Fitting an antibody to an acidic surface with nonpolar patches

The site on this DUF4250 domain-containing protein posed a mixed chemical problem. Aspartates and glutamates, which are costly to strip of water, lay beside nonpolar side chains that are favorable to bury. A binder had to cover the nonpolar patches while leaving nearby charges and backbone groups with either water or a polar partner. Every structure and every effect on binding described here was computed, not measured.

The target sequence was: MMDLSNVRNFDSVILLGIVNEKLRLECDSLDELISTYEMDIEHLVGKLDVLGYQYDPLTNQFKAYAR

The starting antibody Fv was: VH: QVQLVQSGAEVKKPGSSVKVSCKASGGISRTAYISWVRQAPGQGLEWMGWIWLFNGKTNYAQKFQGRVIITADESSNTAYMELNSLKSEDTAVYYCAKLPFGEIKKEKEDNSDNEDIWGQGTMVTVSS VL: DIVLTQTPLSLPVSLGDQASISCRSSQSVVDDDGDNMLHWYLQKPGQSPKLLIYKASNRASGVPDRFSGSGSGTDFTLKISRVEAEDLGVYFCSQSLDMNSITFGAGTKLELK

The two are predicted to dock like this:
């Protein structure tokens, strides 16, 4: 199991790819992802928001957003 | 199990404001979005905006930008929608709604996370 | 804004009929993963709307298999193979391609002849 507990150490584009893959293949929700990998949700959401990505619960993916 | 219960009907004068509450019961995910959708009598649905419960981030439909304020209070599990500068055209039923989570997996269904949830609606009447 | 046009606006039926409702979008609602971000809701008389079909063809939990959705891109169809009394009400299509700009069709009222 990949160690995702320190999200600050990841490049944001790489983190996006890893997180979306886990949400697609292993986890049914962001809450499950955070719990399973013991992630700091505030830092995860913050890093992906700076990259321009927002969690979409309908698709269970972080999606690019306008603005 | 999760329910959204809204505040009661209101009668307002033009130019005033209304604030409708939406209380979540039965445990709502911290990563849920709460949307507000309105329906004028005999008309269709209009999305007004959402709030992300995780951090309070909001987004508003362009039509309502500048007149709508959506907030949430974590301690009471309640979201609010405030609409300012009311006109008679704002007479409508106002709904709060939670969108479903995730994809349904082939082997297992998570019924609580995959269902939309709507409040019962709040009638707001704007008349002199 | 993406405009959704539903046809017909009123659909009178007899119980047991097949019903077909169209939703056309002003631009493609396919996201970067290839999903059609077009959904169908049913609002029964006196009730709140309820999700029926998501991402064009997926039935929401508890929705009978007589409901089916199809289409892609800009043209979408909801079909009911045999209308029952509980299916009467107003059907709305909705798109969430950009979750910051959600829109609805005007609705199709399914009603008895």
């Amino acid at each position: 199991m990949m160690d995702l507990s320190n999200v600050r150490n990841f490049d944001s584009v790489i983190l996006l790819g890893i997180v979306n893959e886990k949400l697609r293949l292993e986890c049914d929700s962001l809450d499950e992802l955070i719990s399973t990998y013991e992630m700091d949700i505030e830092h995860l959401v913050g890093k992906l928001d700076v990259l321009g990505y927002q969690y979409d619960p309908l698709t269970n993916q972080f999606k690019a957003y306008a603005r | 199990q999760v329910q959204l219960v809204q505040s009661g009907a209101e009668v307002k004068k033009p130019g005033s404001s209304v604030k409708v509450s939406c209380k979540a019961s039965g445990g709502i995910s911290r990563t849920a979005y709460i949307s507000w959708v309105r329906q004028a009598p005999g008309q269709g649905l209009e999305w007004m905006g959402w709030i992300w419960l995780f951090n309070g981030k909001t987004n508003y439909a362009q039509k309502f930008q500048g007149r709508v304020i959506i907030t949430a209070d974590e301690s009471s599990n309640t979201a609010y929608m405030e609409l300012n500068s009311l006109k008679s055209e704002d007479t409508a039923v106002y709904y709060c709604a939670k969108l479903p989570f995730g994809e349904i997996k082939k082997e297992k269904e998570d019924n609580s996370d995959n269902e939309d949830i709507w409040g019962q609606g709040t009638m707001v009447t704007v008349s002199s | 804004d993406i405009v959704l046009t539903q046809t017909p606006l009123s659909l009178p039926v007899s119980l047991g009929d097949q019903a077909s409702i169209s939703c056309r979008s002003s631009q493609s609602v396919v996201d970067d993963d290839g999903d059609n971000m077009l959904h169908w809701y049913l609002q029964k008389p006196g009730q709140s709307p309820k999700l029926l079909i998501y991402k064009a063809s997926n039935r929401a939990s508890g929705v009978p298999d007589r409901f089916s959705g199809s289409g892609s891109g800009t043209d979408f169809t909801l079909k009911i193979s045999r209308v029952e009394a509980e299916d009467l009400g107003v059907y709305f299509c909705s798109q969430s391609l950009d979750m910051n700009s959600i829109t609805f069709g005007a609705g199709t009222k399914l009603e008895l002849k």

Residues are numbered sequentially along each chain, not by an antibody numbering scheme. In the starting model, heavy-chain CDR-H1 and CDR-H2 lay against the target's helices and the strand around its Tyr55. CDR-H3 reached the target's loop at Pro57 and Leu58, and the light chain met that loop and its flanking strands. Each mutant was made from, and compared with, the best design so far, called the incumbent.

Heavy-chain Phe54Trp was predicted to render the binder less potent than the incumbent. Phe54, in CDR-H2, had rested on the target's helical residues Ile41, Glu42 and Val45. The mutant could not be placed on the target with confidence, so its contacts were unknown. Tryptophan is also largely nonpolar, but its double ring may have been too bulky for this spot.

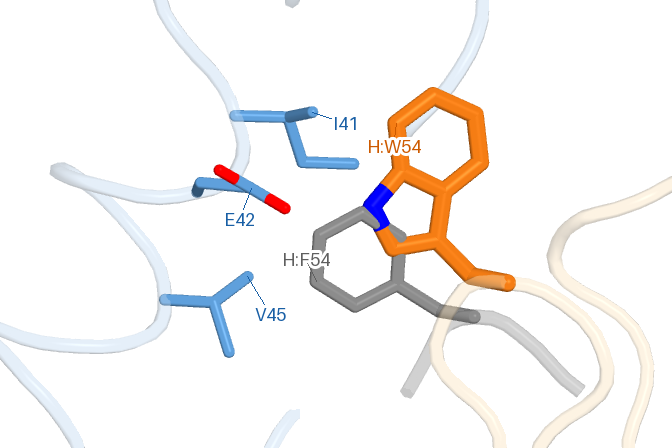
Heavy-chain Phe54Trp beside target Ile41, Glu42 and Val45, with the old side chain gray, the new one orange and target residues blue. Here and below, any dashes link polar atoms that lie close in one sampled model; some don't hold up in repeat predictions, and the text doesn't count them.

As for heavy-chain Tyr33Arg + light-chain Tyr54Glu, the binder ended up binding worse in the prediction. Tyr33, in CDR-H1, had hydrogen-bonded to the backbone of target Tyr55 and leaned on target Pro57, whereas light-chain Tyr54 was a framework residue without a lasting contact. No reliable complex emerged. Trading the ring of Tyr33 for a flexible cation was a plausible cause, but the two mutations could not be separated.

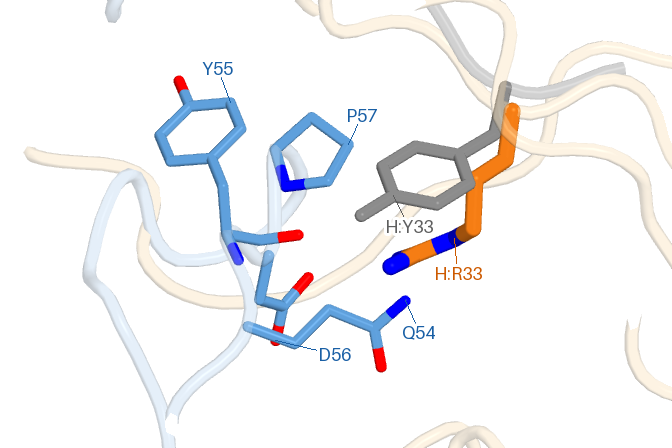
Heavy-chain Tyr33Arg, laid onto the earlier design's pose, with target Gln54, Tyr55, Asp56 and Pro57.

Under heavy-chain Trp52Lys, predicted affinity went down. The broad ring of Trp52, in CDR-H2, had covered target Val45 and Tyr55, spanning a helix and a strand. The mutant's position on the target was uncertain. A slim, charged lysine was probably a poor cover for this nonpolar patch, however acidic the target was overall.

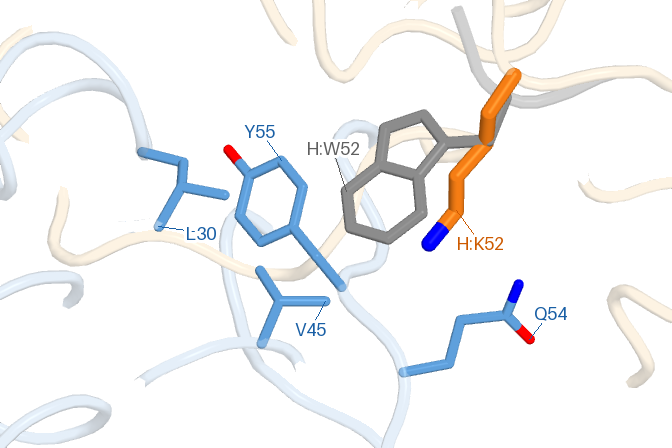
Heavy-chain Trp52Lys, laid onto the earlier design's pose, with target Leu30, Val45, Gln54 and Tyr55.

Computed affinity following heavy-chain Asn55Gly turned out lower. Asn55, in CDR-H2, had only grazed target Val45, and the mutant had no trustworthy pose. So faint a contact did not explain the loss, although glycine might have loosened the loop carrying heavy-chain Trp52 and Phe54.

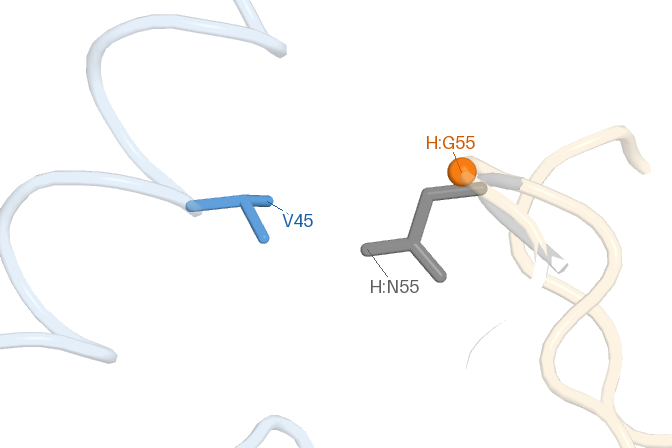
Heavy-chain Asn55Gly near target Val45.

The mutant with heavy-chain Thr31Ala + light-chain Asn100Ser showed a loss in modelled affinity. Thr31, in CDR-H1, had sat against target Leu30 and Asp31, while Asn100, in CDR-L3, had brushed target Gln54 and Tyr65. Both mutations shortened a side chain, and the resulting complex was too uncertain to interpret. Threonine's methyl and hydroxyl may have suited its mixed pair of neighbors, but either mutation could have been responsible.

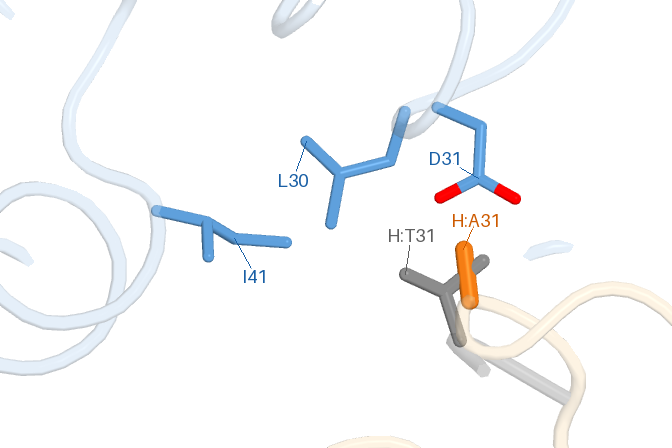
Heavy-chain Thr31Ala with target Leu30, Asp31 and Ile41.

The computed verdict on heavy-chain Tyr33Leu was reduced binding. This time Tyr33 changed alone, and again no dependable pose was found. Leucine kept nonpolar bulk that might have met target Pro57, but it had neither a flat ring nor a hydroxyl for the backbone of target Tyr55. Nonpolar character alone seemed insufficient here.

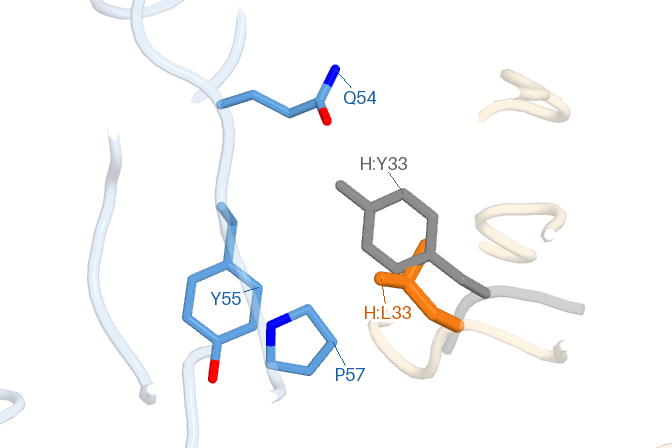
Heavy-chain Tyr33Leu with target Gln54, Tyr55 and Pro57.

Heavy-chain Asn55Phe was expected to leave the binder less potent. A large ring replaced the asparagine that had skimmed target Val45, and the mutant's placement remained unresolved. Since both glycine and phenylalanine had fared worse, asparagine may have mattered for the shape or solvation of CDR-H2 more than for direct contact. The starting design remained the incumbent.

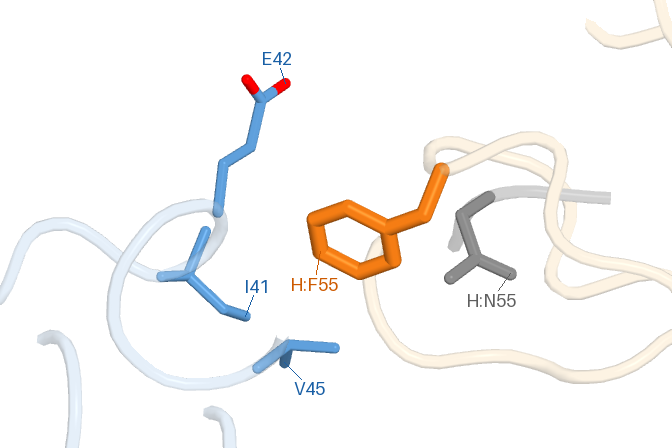
Heavy-chain Asn55Phe with target Ile41, Glu42 and Val45.

As for heavy-chain Leu99Phe, the binder ended up with far better predicted binding. Neither the leucine nor the phenylalanine at this CDR-H3 position touched the target consistently, so direct contacts did not account for the gain. One possibility was that the larger, stiffer side chain supported the long loop in a useful shape. This mutant became the incumbent.

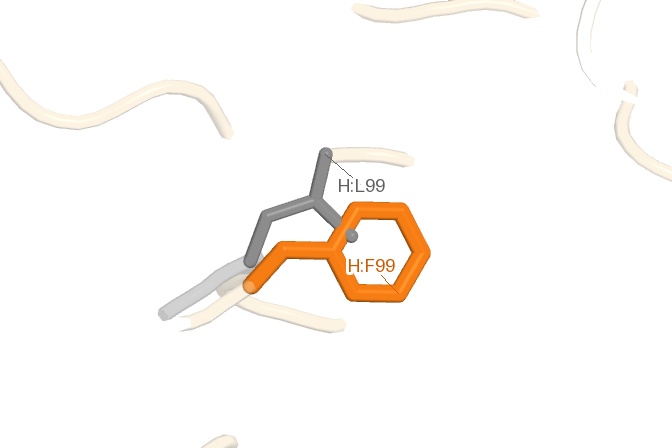
Heavy-chain Leu99Phe, with no target residue close enough to be drawn.

Under heavy-chain Pro100Ser + light-chain Ser96Gly, modelled affinity went up. In CDR-H3, Pro100 had lightly touched target Pro57 and Leu58, and serine retained only a glancing contact with Pro57. In CDR-L3, serine and glycine alike just reached target Leu58. The larger changes lay elsewhere. Heavy-chain Thr31 gained a hydrogen bond to the backbone of target Asp31, and heavy-chain Lys105 gained one to the backbone of target Leu23 and settled against target Arg24. Meanwhile, heavy-chain Ser29 lost its hydrogen bond to target Asp31, and heavy-chain Lys57 lost its salt bridge to target Asp49 and its hydrogen bond to target Gln54. Both mutations allowed more backbone freedom, which may have let the interface resettle. Neither could be credited alone, and both were carried forward.

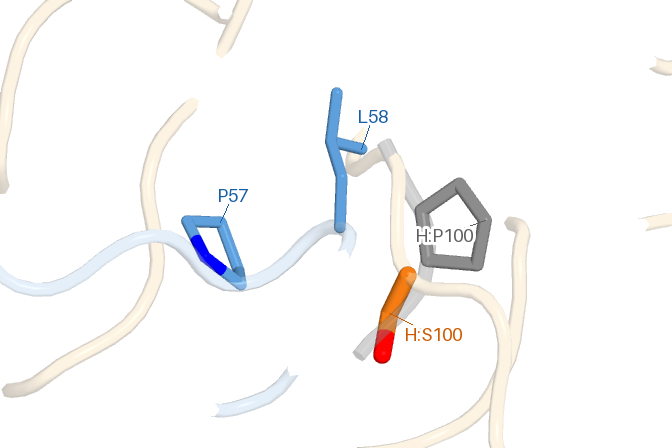
Heavy-chain Pro100Ser with target Pro57 and Leu58.

Predicted affinity following heavy-chain Asn114Arg turned out higher. Asn114, in CDR-H3, had scarcely reached target Asp28. Arginine hydrogen-bonded to the backbones of target Asp28 and Pro57 and lay against target Asp28 and Asn60. Its length and its hydrogen-bond donors apparently let it link two target loops. The positive charge suited the acidic surroundings, but the modelled bonds went to backbone, with no salt bridge. The mutation joined the incumbent.

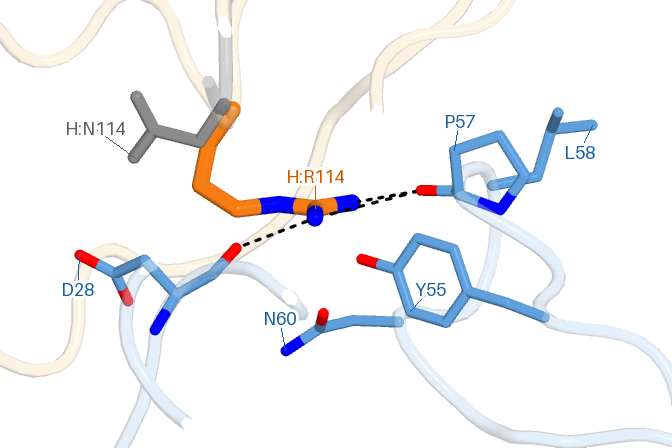
Heavy-chain Asn114Arg with target Asp28, Tyr55, Pro57, Leu58 and Asn60.

The heavy-chain Phe54Leu mutant showed essentially no change in computed affinity. Leucine kept the contact with target Ile41 but gave up those that phenylalanine had made with target Glu42 and Val45. Together with the earlier tryptophan result, this suggested that a medium-sized nonpolar side chain on Ile41 was enough and that extra bulk was unwelcome. The incumbent kept Phe54.

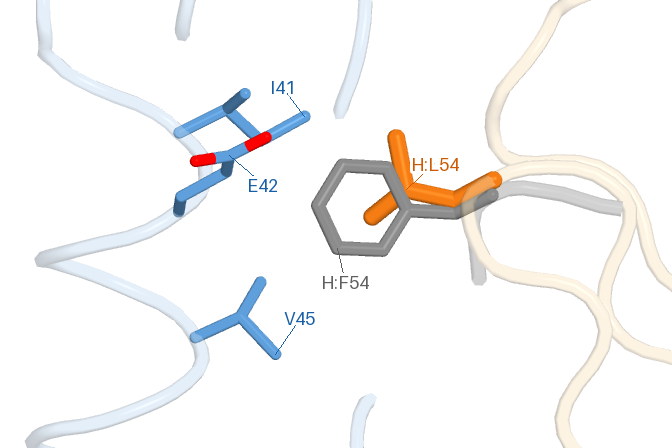
Heavy-chain Phe54Leu with target Ile41, Glu42 and Val45.

The modelled verdict on heavy-chain Lys105Trp was reduced binding. In the incumbent, this CDR-H3 lysine had run along target Arg24, Glu26 and Asp28, with a backbone hydrogen bond to Asp28. Tryptophan made no persistent contact. Heavy-chain Lys108 moved against target Asp28, and heavy-chain Arg114 gained a salt bridge to that aspartate while losing its bond to the backbone of target Pro57. A flexible cation seemed to fit this charged stretch better than a rigid ring, and the new salt bridge did not make up the difference.

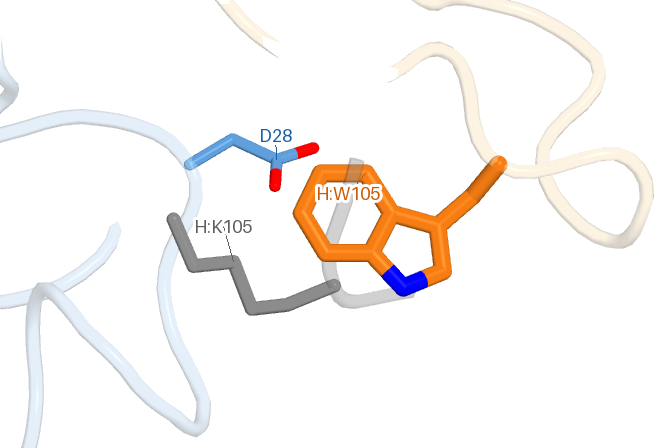
Heavy-chain Lys105Trp near target Asp28, with the old binder laid onto the new pose.

Heavy-chain Trp52Met + light-chain Met99Trp was predicted to render the binder far less potent. Methionine at heavy-chain position 52 no longer held target Val45 or Tyr55. In CDR-L3, Met99 had lain on target Gln54, Asp56 and Pro57, and tryptophan shifted to Asp56, Pro57 and Leu58. CDR-H1 also rearranged: heavy-chain Arg30 switched its salt bridge from target Asp31 to Glu42, and heavy-chain Thr31 lost its bond to the backbone of Asp31 while gaining contact with target Ile41. Like the lysine result, this was consistent with a need for a broad ring at position 52, though the light-chain mutation may have shared the blame.

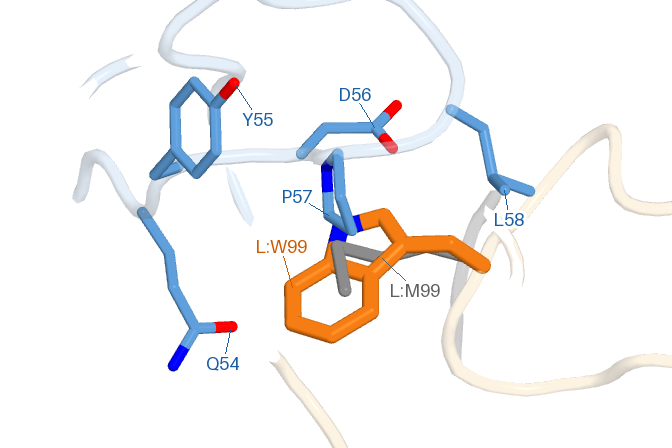
Light-chain Met99Trp with target Gln54, Tyr55, Asp56, Pro57 and Leu58.

As for heavy-chain Tyr33His + Arg114Tyr, the binder ended up binding far worse in the model. Histidine still met target Pro57 but lost tyrosine's packing and backbone hydrogen bond at target Tyr55. Tyr114 touched and hydrogen-bonded to target Asp28 without reproducing arginine's links to Pro57 and Asn60. Heavy-chain Arg30 and Thr31 also lost their hold on target Asp31, while new contacts included a salt bridge from heavy-chain Lys105 to target Asp28. Both replacements seemed to keep only part of a bridging role, and their separate costs were unknown.

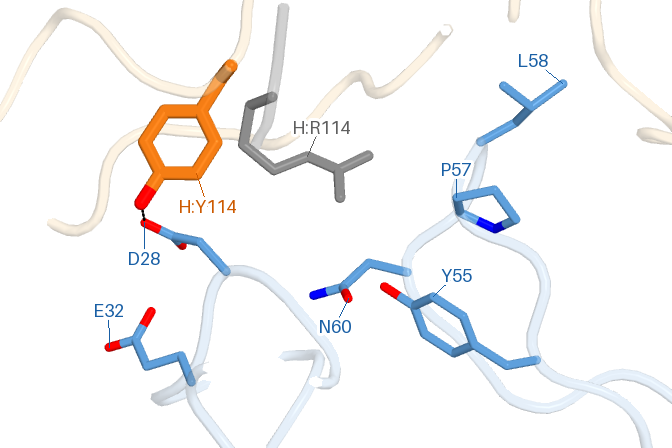
Heavy-chain Arg114Tyr with target Asp28, Glu32, Tyr55, Pro57, Leu58 and Asn60.

Under heavy-chain Tyr33Leu, now made in the improved incumbent, predicted affinity went down steeply. Here the contacts could be read: leucine stayed on target Pro57 but neither packed against target Tyr55 nor bonded to its backbone. A new backbone-to-backbone hydrogen bond between heavy-chain Phe101 and target Leu58 did not compensate. Every mutant lacking Tyr33 had fared worse, suggesting that the position needed tyrosine's combination of ring, reach and hydroxyl.

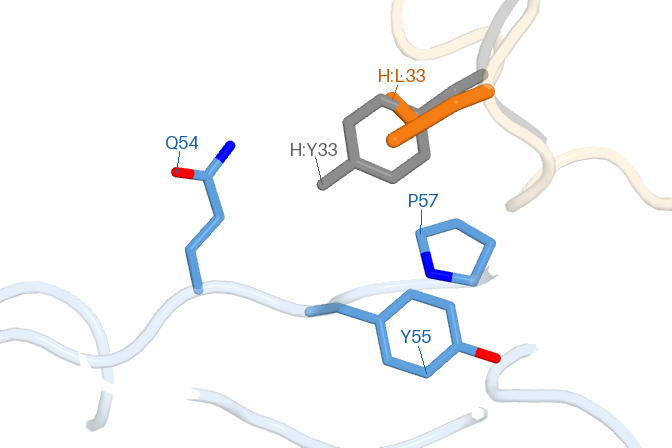
Heavy-chain Tyr33Leu in the incumbent, with target Gln54, Tyr55 and Pro57.

The best design overall carried heavy-chain Leu99Phe + Pro100Ser + Asn114Arg and light-chain Ser96Gly. It had a confidently modelled interface and was predicted to bind far better than the starting design.

Its sequence was: VH: QVQLVQSGAEVKKPGSSVKVSCKASGGISRTAYISWVRQAPGQGLEWMGWIWLFNGKTNYAQKFQGRVIITADESSNTAYMELNSLKSEDTAVYYCAKFSFGEIKKEKEDNSDREDIWGQGTMVTVSS VL: DIVLTQTPLSLPVSLGDQASISCRSSQSVVDDDGDNMLHWYLQKPGQSPKLLIYKASNRASGVPDRFSGSGSGTDFTLKISRVEAEDLGVYFCSQGLDMNSITFGAGTKLELK

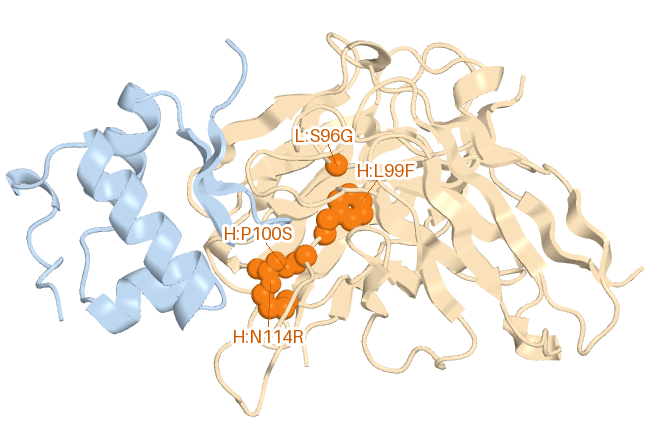
The whole final complex, with the target pale blue, the binder pale orange and side chains that differ from the start as orange spheres.

The predictions favored a nonpolar and aromatic center with charged partners around it. On the heavy chain, that meant tyrosine at 33 for target Pro57 and the backbone of target Tyr55, tryptophan at 52 over target Val45 and Tyr55, and phenylalanine or leucine at 54 on target Ile41. Phenylalanine was strongly favored at heavy-chain 99, which in the final model joined heavy-chain Phe101 on target Leu58. Ser100 in the heavy chain and Gly96 in the light chain were supported only as a pair.

Around target Asp28, the predictions favored long, flexible cations, namely heavy-chain Lys105 and Arg114. The final model also paired heavy-chain Arg30 with target Asp31, heavy-chain Lys106 and Lys108 with target Glu32, and light-chain Asp31 and Asp33 with target Lys63, although none of these binder residues was mutated. The changes to avoid, as predicted, were replacing heavy-chain Tyr33 or Trp52, putting tryptophan at heavy-chain 54 or 105, and exchanging heavy-chain Asn55 for glycine or phenylalanine.